# Substitutions in a nanobody against a Neisseria Arm DNA-binding domain

A single phenylalanine, set in a strand among lysines, arginines and tyrosines, marked the site examined here. The target was an Arm DNA-binding domain-containing protein from Neisseria, possibly just one domain of it, and the binder was a 114-residue nanobody (VHH).

Target sequence: MKLNDRQIKNAKPAEKPFKLNDGKGLYLYINTSVGKLWRFDFSHNGKRKTLSIGKYPTVSLAEARQTAENARRLLASGQDPNRKSVNGKPLSVIPFGTLPPSGINTVKQD

Starting binder: QVQLQESGGGLVQAGGSLRLSCAASGSDFSDSEMGWYRQAPGKQREFVAISHLGETAYAGSVKGRFTISRDNAKNTVYLQMNSLEPEDTAVYYCNVEEFGEQYWGQGTQVTVSA

This is the structural model for those sequences.
């Protein structure tokens, strides 16, 4: 069952960190020391990896879902969503309109 | 096949130190959640420490005394246990969580005598 903003806002940190899943590899990692962190688990070239998306509420649920979808599109094209752009940010977090329209490292467009 | 092998347990006097190791095989766990749990006789297994992507957390009863660390090149997680108390006596289990699957080691006995 996908998350909603009420569940996220009301989630109480516990002694042990825990995860609230949004589905398809996206989850909110809840830790008393660092708060609520968006993460995306994926596999690339047979290796299990995790993309760190950002901290709730600075990164909203909608923004976290957008980033996860960008990551899934990159994976479908054979690219590593954690691969860095020229400014050091992962390709999956680059805003849609700032990537080259047709480049060697193309993000798939609808 | 994922396998986890704990080592480093033993008998130690109160105030002493031990370092536990857990070598993992069967997958690369660099980005996976790895941690330590313990179970004393007649009690439920309890959380001790966890490490994921550079973030750590500890049970309140061990905070300040225990330190989790890992060497991803060796696919290994460690637990440094200082200032041990008799209440720390338990079987210590290594745990790895990956894509919702939980993997457990066989455990290593730690016994702290007064």
């Amino acid at each position: 069952m996908k998350l909603n903003d009420r569940q996220i806002k009301n989630a109480k940190p516990a002694e042990k960190p825990f995860k609230l899943n949004d589905g398809k590899g996206l989850y909110l990692y809840i830790n008393t020391s660092v708060g609520k962190l968006w993460r995306f688990d994926f596999s690339h070239n047979g290796k299990r990896k995790t993309l760190s998306i950002g901290k709730y509420p600075t990164v909203s649920l909608a923004e976290a879902r957008q980033t996860a979808e960008n990551a899934r599109r990159l994976l479908a094209s054979g690219q590593d969503p954690n691969r860095k752009s020229v400014n050091g940010k992962p390709l999956s977090v680059i805003p849609f309109g700032t990537l080259p329209p047709s480049g060697i490292n193309t993000v798939k467009q609808d | 096949q994922v396998q986890l092998q704990e080592s480093g347990g033993g008998l130690v006097q109160a105030g002493g130190s031990l370092r536990l190791s857990c070598a993992a095989s069967g997958s690369d766990f660099s980005d996976s959640e790895m941690g330590w749990y313990r179970q004393a006789p007649g009690k439920q297994r309890e959380f001790v420490a966890i490490s994921h992507l550079g973030e750590t957390a500890y049970a309140g009863s061990v905070k300040g005394r225990f330190t989790i660390s890992r060497d991803n090149a060796k696919n290994t997680v460690y637990l440094q246990m200082n200032s041990l108390e008799p209440e720390d006596t338990a079987v210590y289990y290594c745990n790895v969580e990956e894509f919702g699957e939980q993997y457990w080691g066989q455990g290593t006995q730690v016994t702290v005598s007064a």

Nanobody residues are numbered sequentially, not by an antibody scheme. All structures and effects on binding were computed, and none was measured. At each step, a variant was compared with the parent, the best design up to that point.

At the start, the binder's CDR1 lay near target K47, K49 and T50, while CDR2 met target P17, V34, R39 and T50. CDR3 reached target K19, D41, F42 and R48, and the framework rested against target E15 and K16.

## Step 1: L53->S

The L53->S variant of the binder was predicted to lose affinity. In CDR2, the leucine had rested against target R39 and T50, which serine scarcely reached. The shorter, polar side chain probably left their nonpolar portions uncovered. The starting design remained the parent.

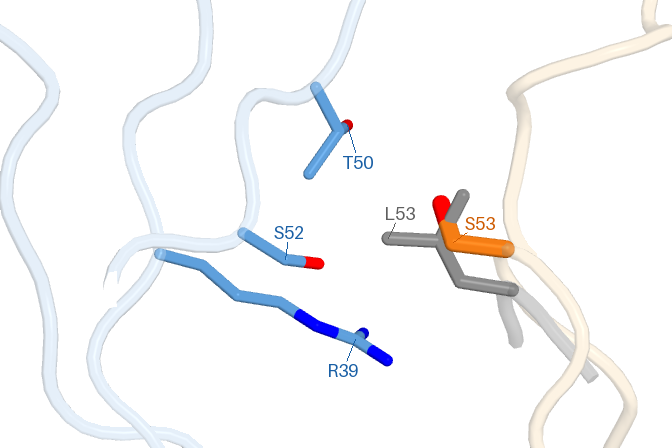
L53->S near target R39, T50 and S52, with the old side chain gray, the new one orange and target residues blue. The close-ups each come from a single predicted structure, whose polar contacts are dashed; the text goes by what most predictions agree on, which may be fewer bonds.

## Step 2: A57->S/G100->W

In the A57->S/G100->W variant, the modelled interaction with the target was strengthened. In CDR2, S57 kept the alanine's contact with target P17 and added packing and a hydrogen bond with target T32. In CDR3, where glycine had made no stable contact, W100 lay against target K19, N21 and Y27. Binder H52 meanwhile lost its hold on target R39. Either the new hydroxyl or the broad indole ring could have helped, and both were carried forward.

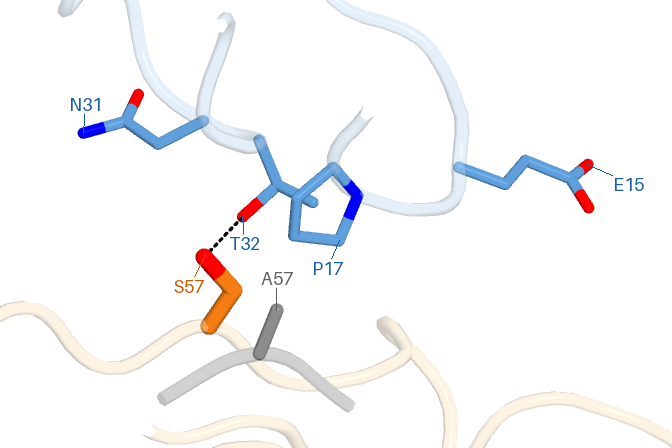
A57->S with target E15, P17, N31 and T32.

## Step 3: E33->M

With E33->M engineered into CDR1, the binder was expected to be a looser partner for the target. The glutamate had both touched and hydrogen-bonded to target Y29. Methionine kept the packing and reached target K19, but lost the hydrogen bond, suggesting that a good acceptor mattered more here than added nonpolar surface. E33 was retained.

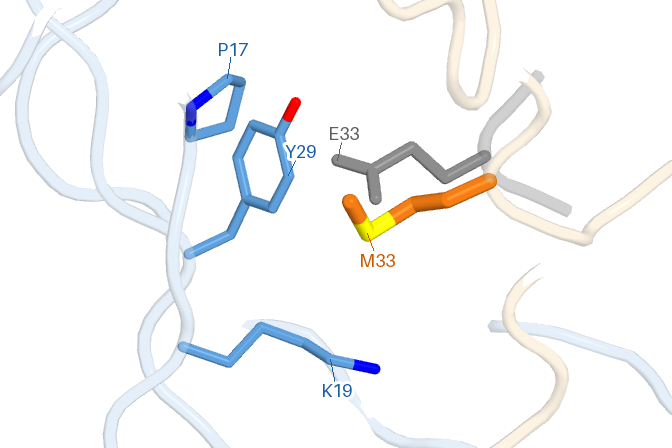
E33->M with target P17, K19 and Y29.

## Step 4: H52->M

According to the model, H52->M likely enhanced binding. This CDR2 histidine had only grazed target Y27, Y29, R39 and T50, whereas methionine settled against Y29 and R39. Its flexible, nonpolar chain plausibly fitted the tyrosine ring and arginine stem better than a rigid imidazole. The variant became the parent.

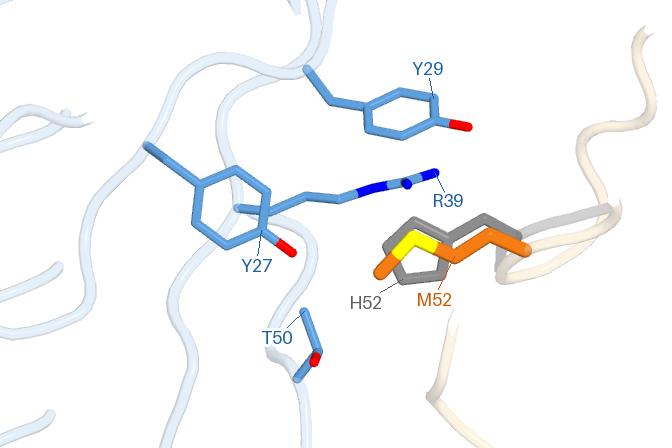
H52->M with target Y27, Y29, R39 and T50.

## Step 5: M52->E

The M52->E variant lost predicted affinity. Glutamate traded the methionine's packing for salt bridges with target K19 and R39, and binder E33 lost its hydrogen bond to target Y29. Pairing charges apparently did not repay the lost packing and the cost of stripping water from a carboxylate. M52 stayed.

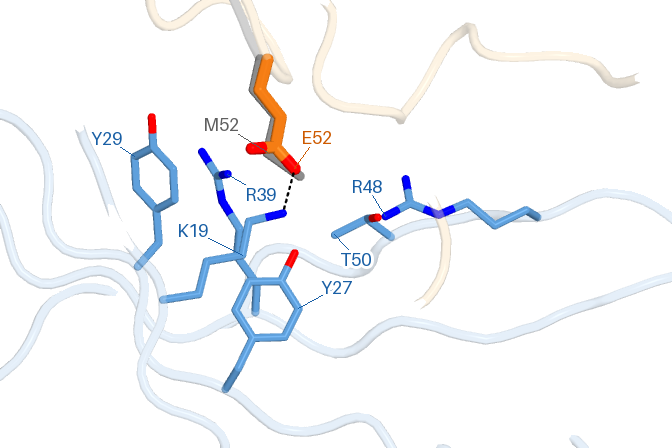
M52->E with target K19, Y27, Y29 and R39.

## Step 6: E97->N

In the E97->N variant, the computed interaction was greatly weakened. The CDR3 glutamate had formed a salt bridge with target K19, which a shorter, neutral amide could not reproduce. The variant could not be placed reliably on the target, so its contacts were unknown, but the charge pair was probably an anchor. E97 was kept.

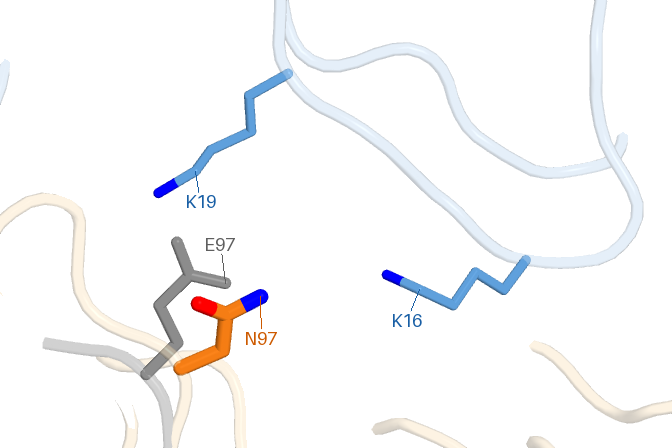
E97->N, laid onto the parent's pose, with target K16 and K19.

## Step 7: F99->Y

F99->Y was predicted to make the binder a much looser partner. The CDR3 phenylalanine had nestled against target D41, F42 and R48. Tyrosine kept D41 and R48 but lost F42, and binder E101 lost its salt bridge with target R48. The added hydroxyl may have prevented the ring from seating in a close-fitting space. The substitution was discarded.

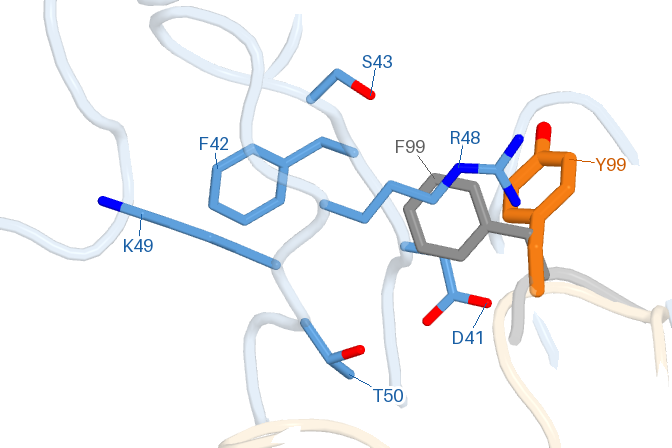
F99->Y with target D41, F42, S43 and R48.

## Step 8: I50->K

From the model's estimate, I50->K likely diminished binding by a large margin. The CDR2 isoleucine had made a nonpolar contact with the ring of target P17, and the lysine variant gave no dependable binding geometry. A positive charge was probably ill suited to this contact on an already basic surface. I50 remained.

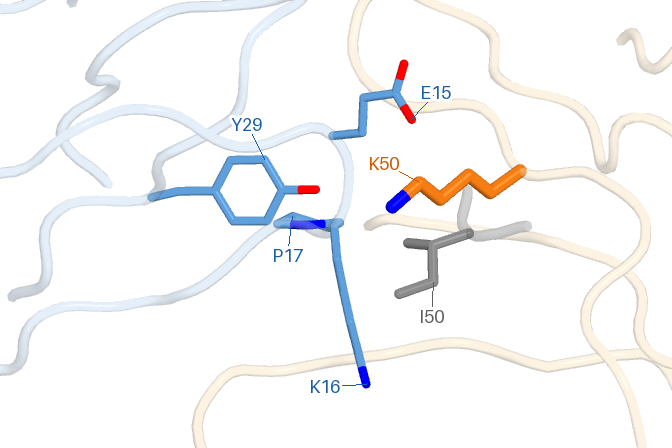
I50->K with target E15, K16, P17 and Y29.

## Step 9: A59->T

The A59->T variant was predicted to keep about the same affinity. Alanine and threonine alike only brushed target E15, consistent with this CDR2 position lying at the rim of the interface. Binder E101 lost its salt bridge with target R48 at no evident cost. The parent was unchanged.

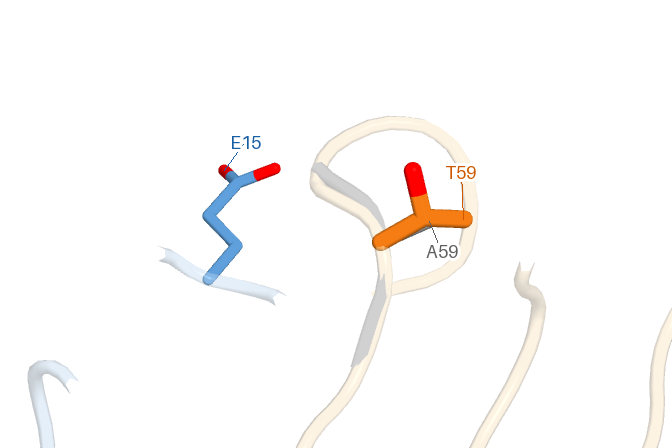
A59->T with target E15.

## Step 10: D31->R

In the D31->R variant, the predicted interaction was severely weakened. The CDR1 aspartate had lain against target K49 and hydrogen-bonded to the backbone of target T50. With arginine, the position of the binder became uncertain. A long, positive side chain beside target R48 and K49 could have caused both repulsion and crowding. D31 was retained.

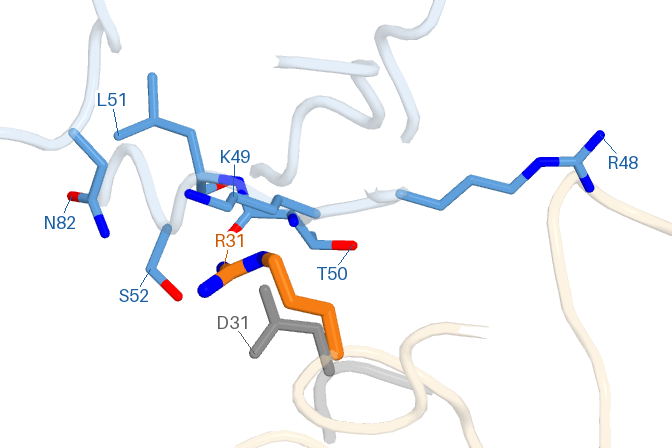
D31->R, laid onto the parent's pose, with target R48, K49, T50 and S52.

## Step 11: D31->S/E98->Y

With D31->S/E98->Y, the target was expected to find the binder a looser partner. S31 preserved the contact with target K49 and the hydrogen bond to the target T50 backbone. In CDR3, Y98 still lay against target R48 but lacked the glutamate's salt bridge. Binder F99 also lost target F42, and binder E101 its pairing with target R48. The loss could not be assigned to either substitution, and neither was kept.

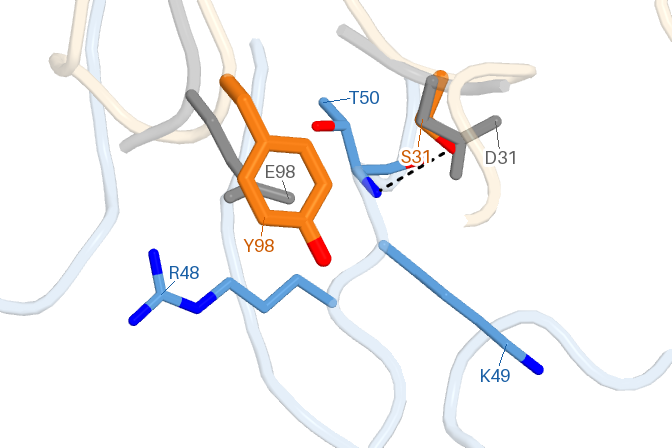
D31->S/E98->Y with target R48, K49 and T50.

## Step 12: W100->L

In the model, W100->L likely diminished binding. Tryptophan had spanned target K19, N21 and Y27, whereas leucine made only a glancing contact with N21. Hydrophobicity alone seemed insufficient without the reach and flat face of the indole. W100 stayed in the parent.

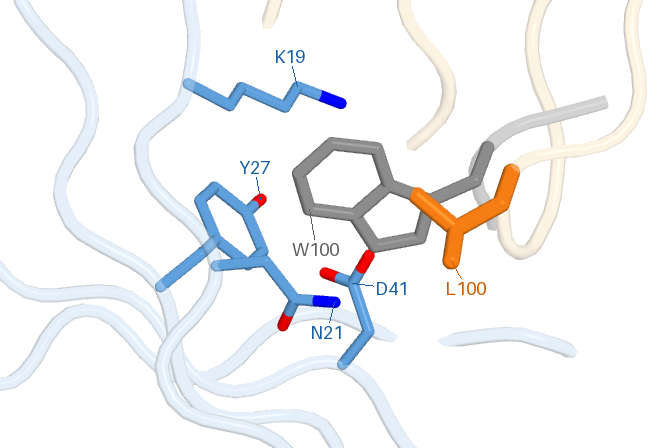
W100->L with target K19, N21, Y27 and D41.

## Step 13: F99->W/W100->L

The F99->W/W100->L variant was computed to lose affinity. W99 kept the phenylalanine's contacts with target D41, F42 and R48 and added target S43, but L100 made no lasting contact. Since W100->L alone had also fared worse, the larger ring at position 99 may have been tolerated, though it did not make up the deficit. Both substitutions were dropped.

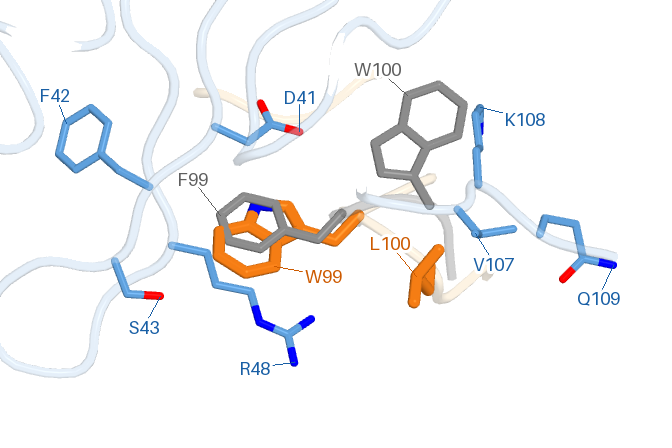
F99->W/W100->L with target D41, F42, S43 and R48.

## Step 14: W100->Y

In the W100->Y variant, the modelled interaction was weakened. Tyrosine hydrogen-bonded to target N21 but gave up the packing across target K19, N21 and Y27, and binder M52 lost contact with target Y29. Taken with the leucine result, this suggested that the site favored the full area of tryptophan, which was retained.

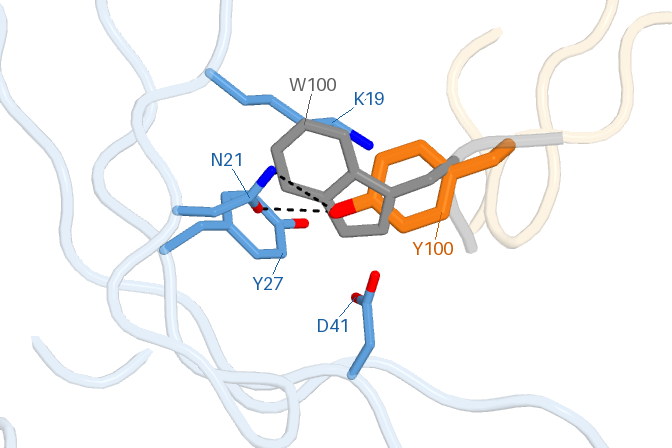
W100->Y with target K19, N21, Y27 and D41.

## Step 15: Y58->F

Y58->F was expected to leave the binder an essentially unchanged partner. The CDR2 tyrosine had only skimmed target E15, and phenylalanine was similarly marginal near target T32. The hydroxyl apparently contributed little to the interface. The parent kept Y58.

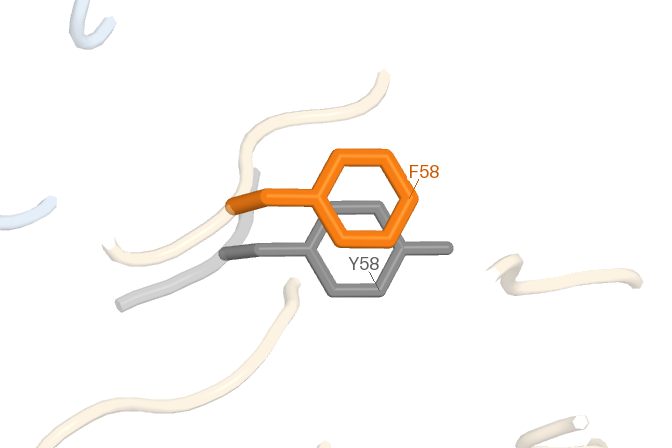
Y58->F, with no target residue close enough to be drawn.

## Step 16: E98->W

By the model's account, E98->W likely enhanced binding. Tryptophan gave up the glutamate's salt bridge with target R48 but stayed against that residue, extended to target K49 and hydrogen-bonded to target T50. An indole can cover the stems of basic side chains while donating a hydrogen bond, which plausibly outweighed the lost charge pair. The tyrosine tried here alongside D31->S had reached only R48. W98 was carried forward.

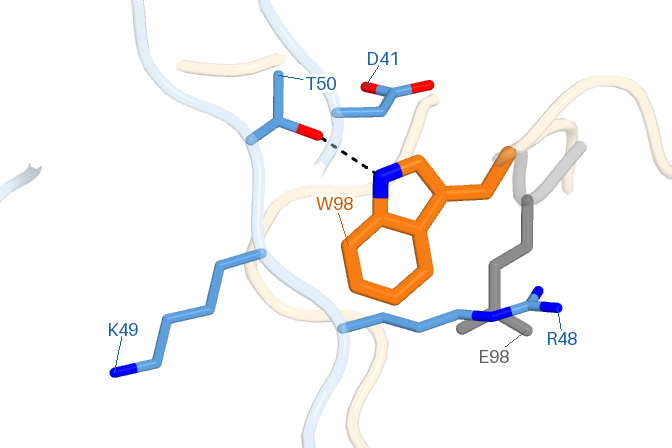
E98->W with target D41, R48, K49 and T50.

## Step 17: M52->P

The M52->P variant suffered a large loss of predicted affinity. In the current parent, methionine contacted target Y29 and R39, and its backbone hydrogen-bonded to R39. Proline kept only Y29. Neighboring contacts shifted too: binder L53 traded its packing against target R39 for a backbone hydrogen bond, and binder E33 exchanged its hydrogen bond to target Y29 for salt bridges with target K19 and R39. The short, rigid ring may have distorted CDR2, and M52 was kept.

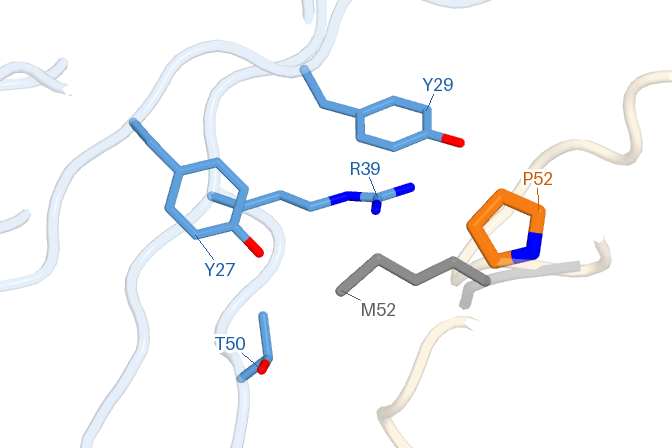
M52->P with target Y27, Y29, R39 and T50.

## Step 18: M52->H/S57->A

In the M52->H/S57->A variant, which restored the starting residues at both positions, the computed interaction was weakened. H52 touched target Y29 but lost R39, while A57 kept target P17 but lost both the packing and the hydrogen bond with target T32. The result agreed with the earlier preference for methionine, but did not isolate the serine's contribution. The parent stood.

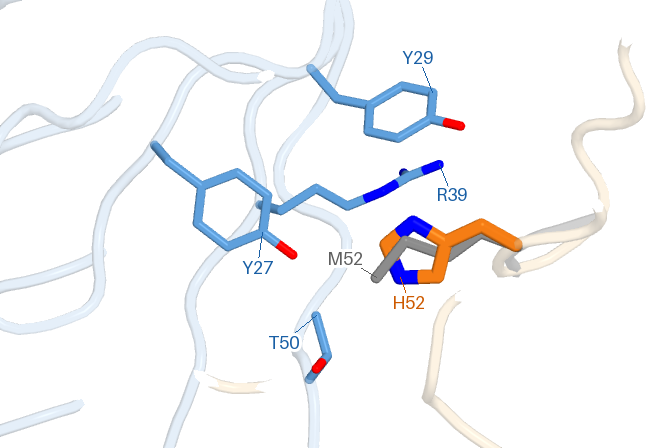
M52->H with target Y27, Y29, R39 and T50.

## Step 19: F99->L

With F99->L, the binder was predicted to be a far looser partner. Leucine touched target D41 and made a backbone hydrogen bond to it, but lost target F42 and R48. Binder W98 also lost its contacts with target K49 and T50. As with tyrosine, a large drop coincided with separation from target F42, suggesting that the fit of the phenyl ring helped seat CDR3. F99 was retained.

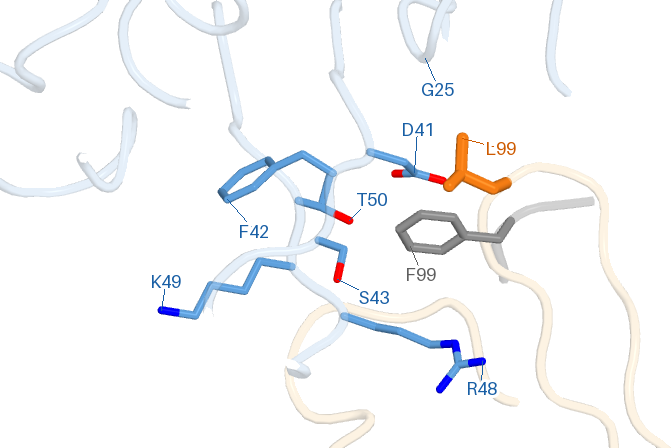
F99->L with target D41, F42, R48, K49 and T50.

## Final design

The best design was the variant from step 16, which carried H52->M/A57->S/E98->W/G100->W relative to the start. It was predicted to bind far better than the starting nanobody, and its interface was modelled with confidence.

Final binder: QVQLQESGGGLVQAGGSLRLSCAASGSDFSDSEMGWYRQAPGKQREFVAISMLGETSYAGSVKGRFTISRDNAKNTVYLQMNSLEPEDTAVYYCNVEWFWEQYWGQGTQVTVSA

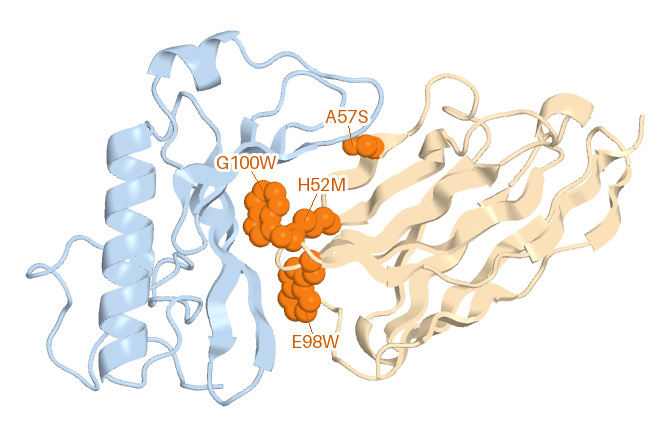
The final complex, with the target pale blue, the binder pale orange and side chains that differ from the start shown as orange spheres.

## What the predictions favored

The predictions favored a CDR3 with an acidic anchor followed by aromatic residues. Binder E97 paired with target K19, W98 covered target R48 and K49 and bonded to T50, F99 fitted against target D41, F42 and R48, and W100 spanned target K19, N21 and Y27. Shape mattered as well as chemical class, since tyrosine and leucine both fell short at positions 99 and 100.

In CDR2, the preferred side chains were mostly nonpolar: I50 against target P17, M52 against target Y29 and R39, and L53 against target R39 and T50. Binder S57 bonded to target T32, although its benefit was never tested alone. In CDR1, the predictions favored hydrogen-bond acceptors, with D31 at the target T50 backbone and E33 at target Y29. Binder positions 58 and 59 were indifferent to the conservative changes tried.

The substitutions most clearly to avoid were a positive charge at binder position 31 or 50, proline at 52, asparagine at 97, and tyrosine or leucine at 99. Although the site was rich in basic residues, acids were not favored everywhere. At binder positions 52 and 98, packing against the target's long side chains was predicted to give tighter binding than forming salt bridges with them.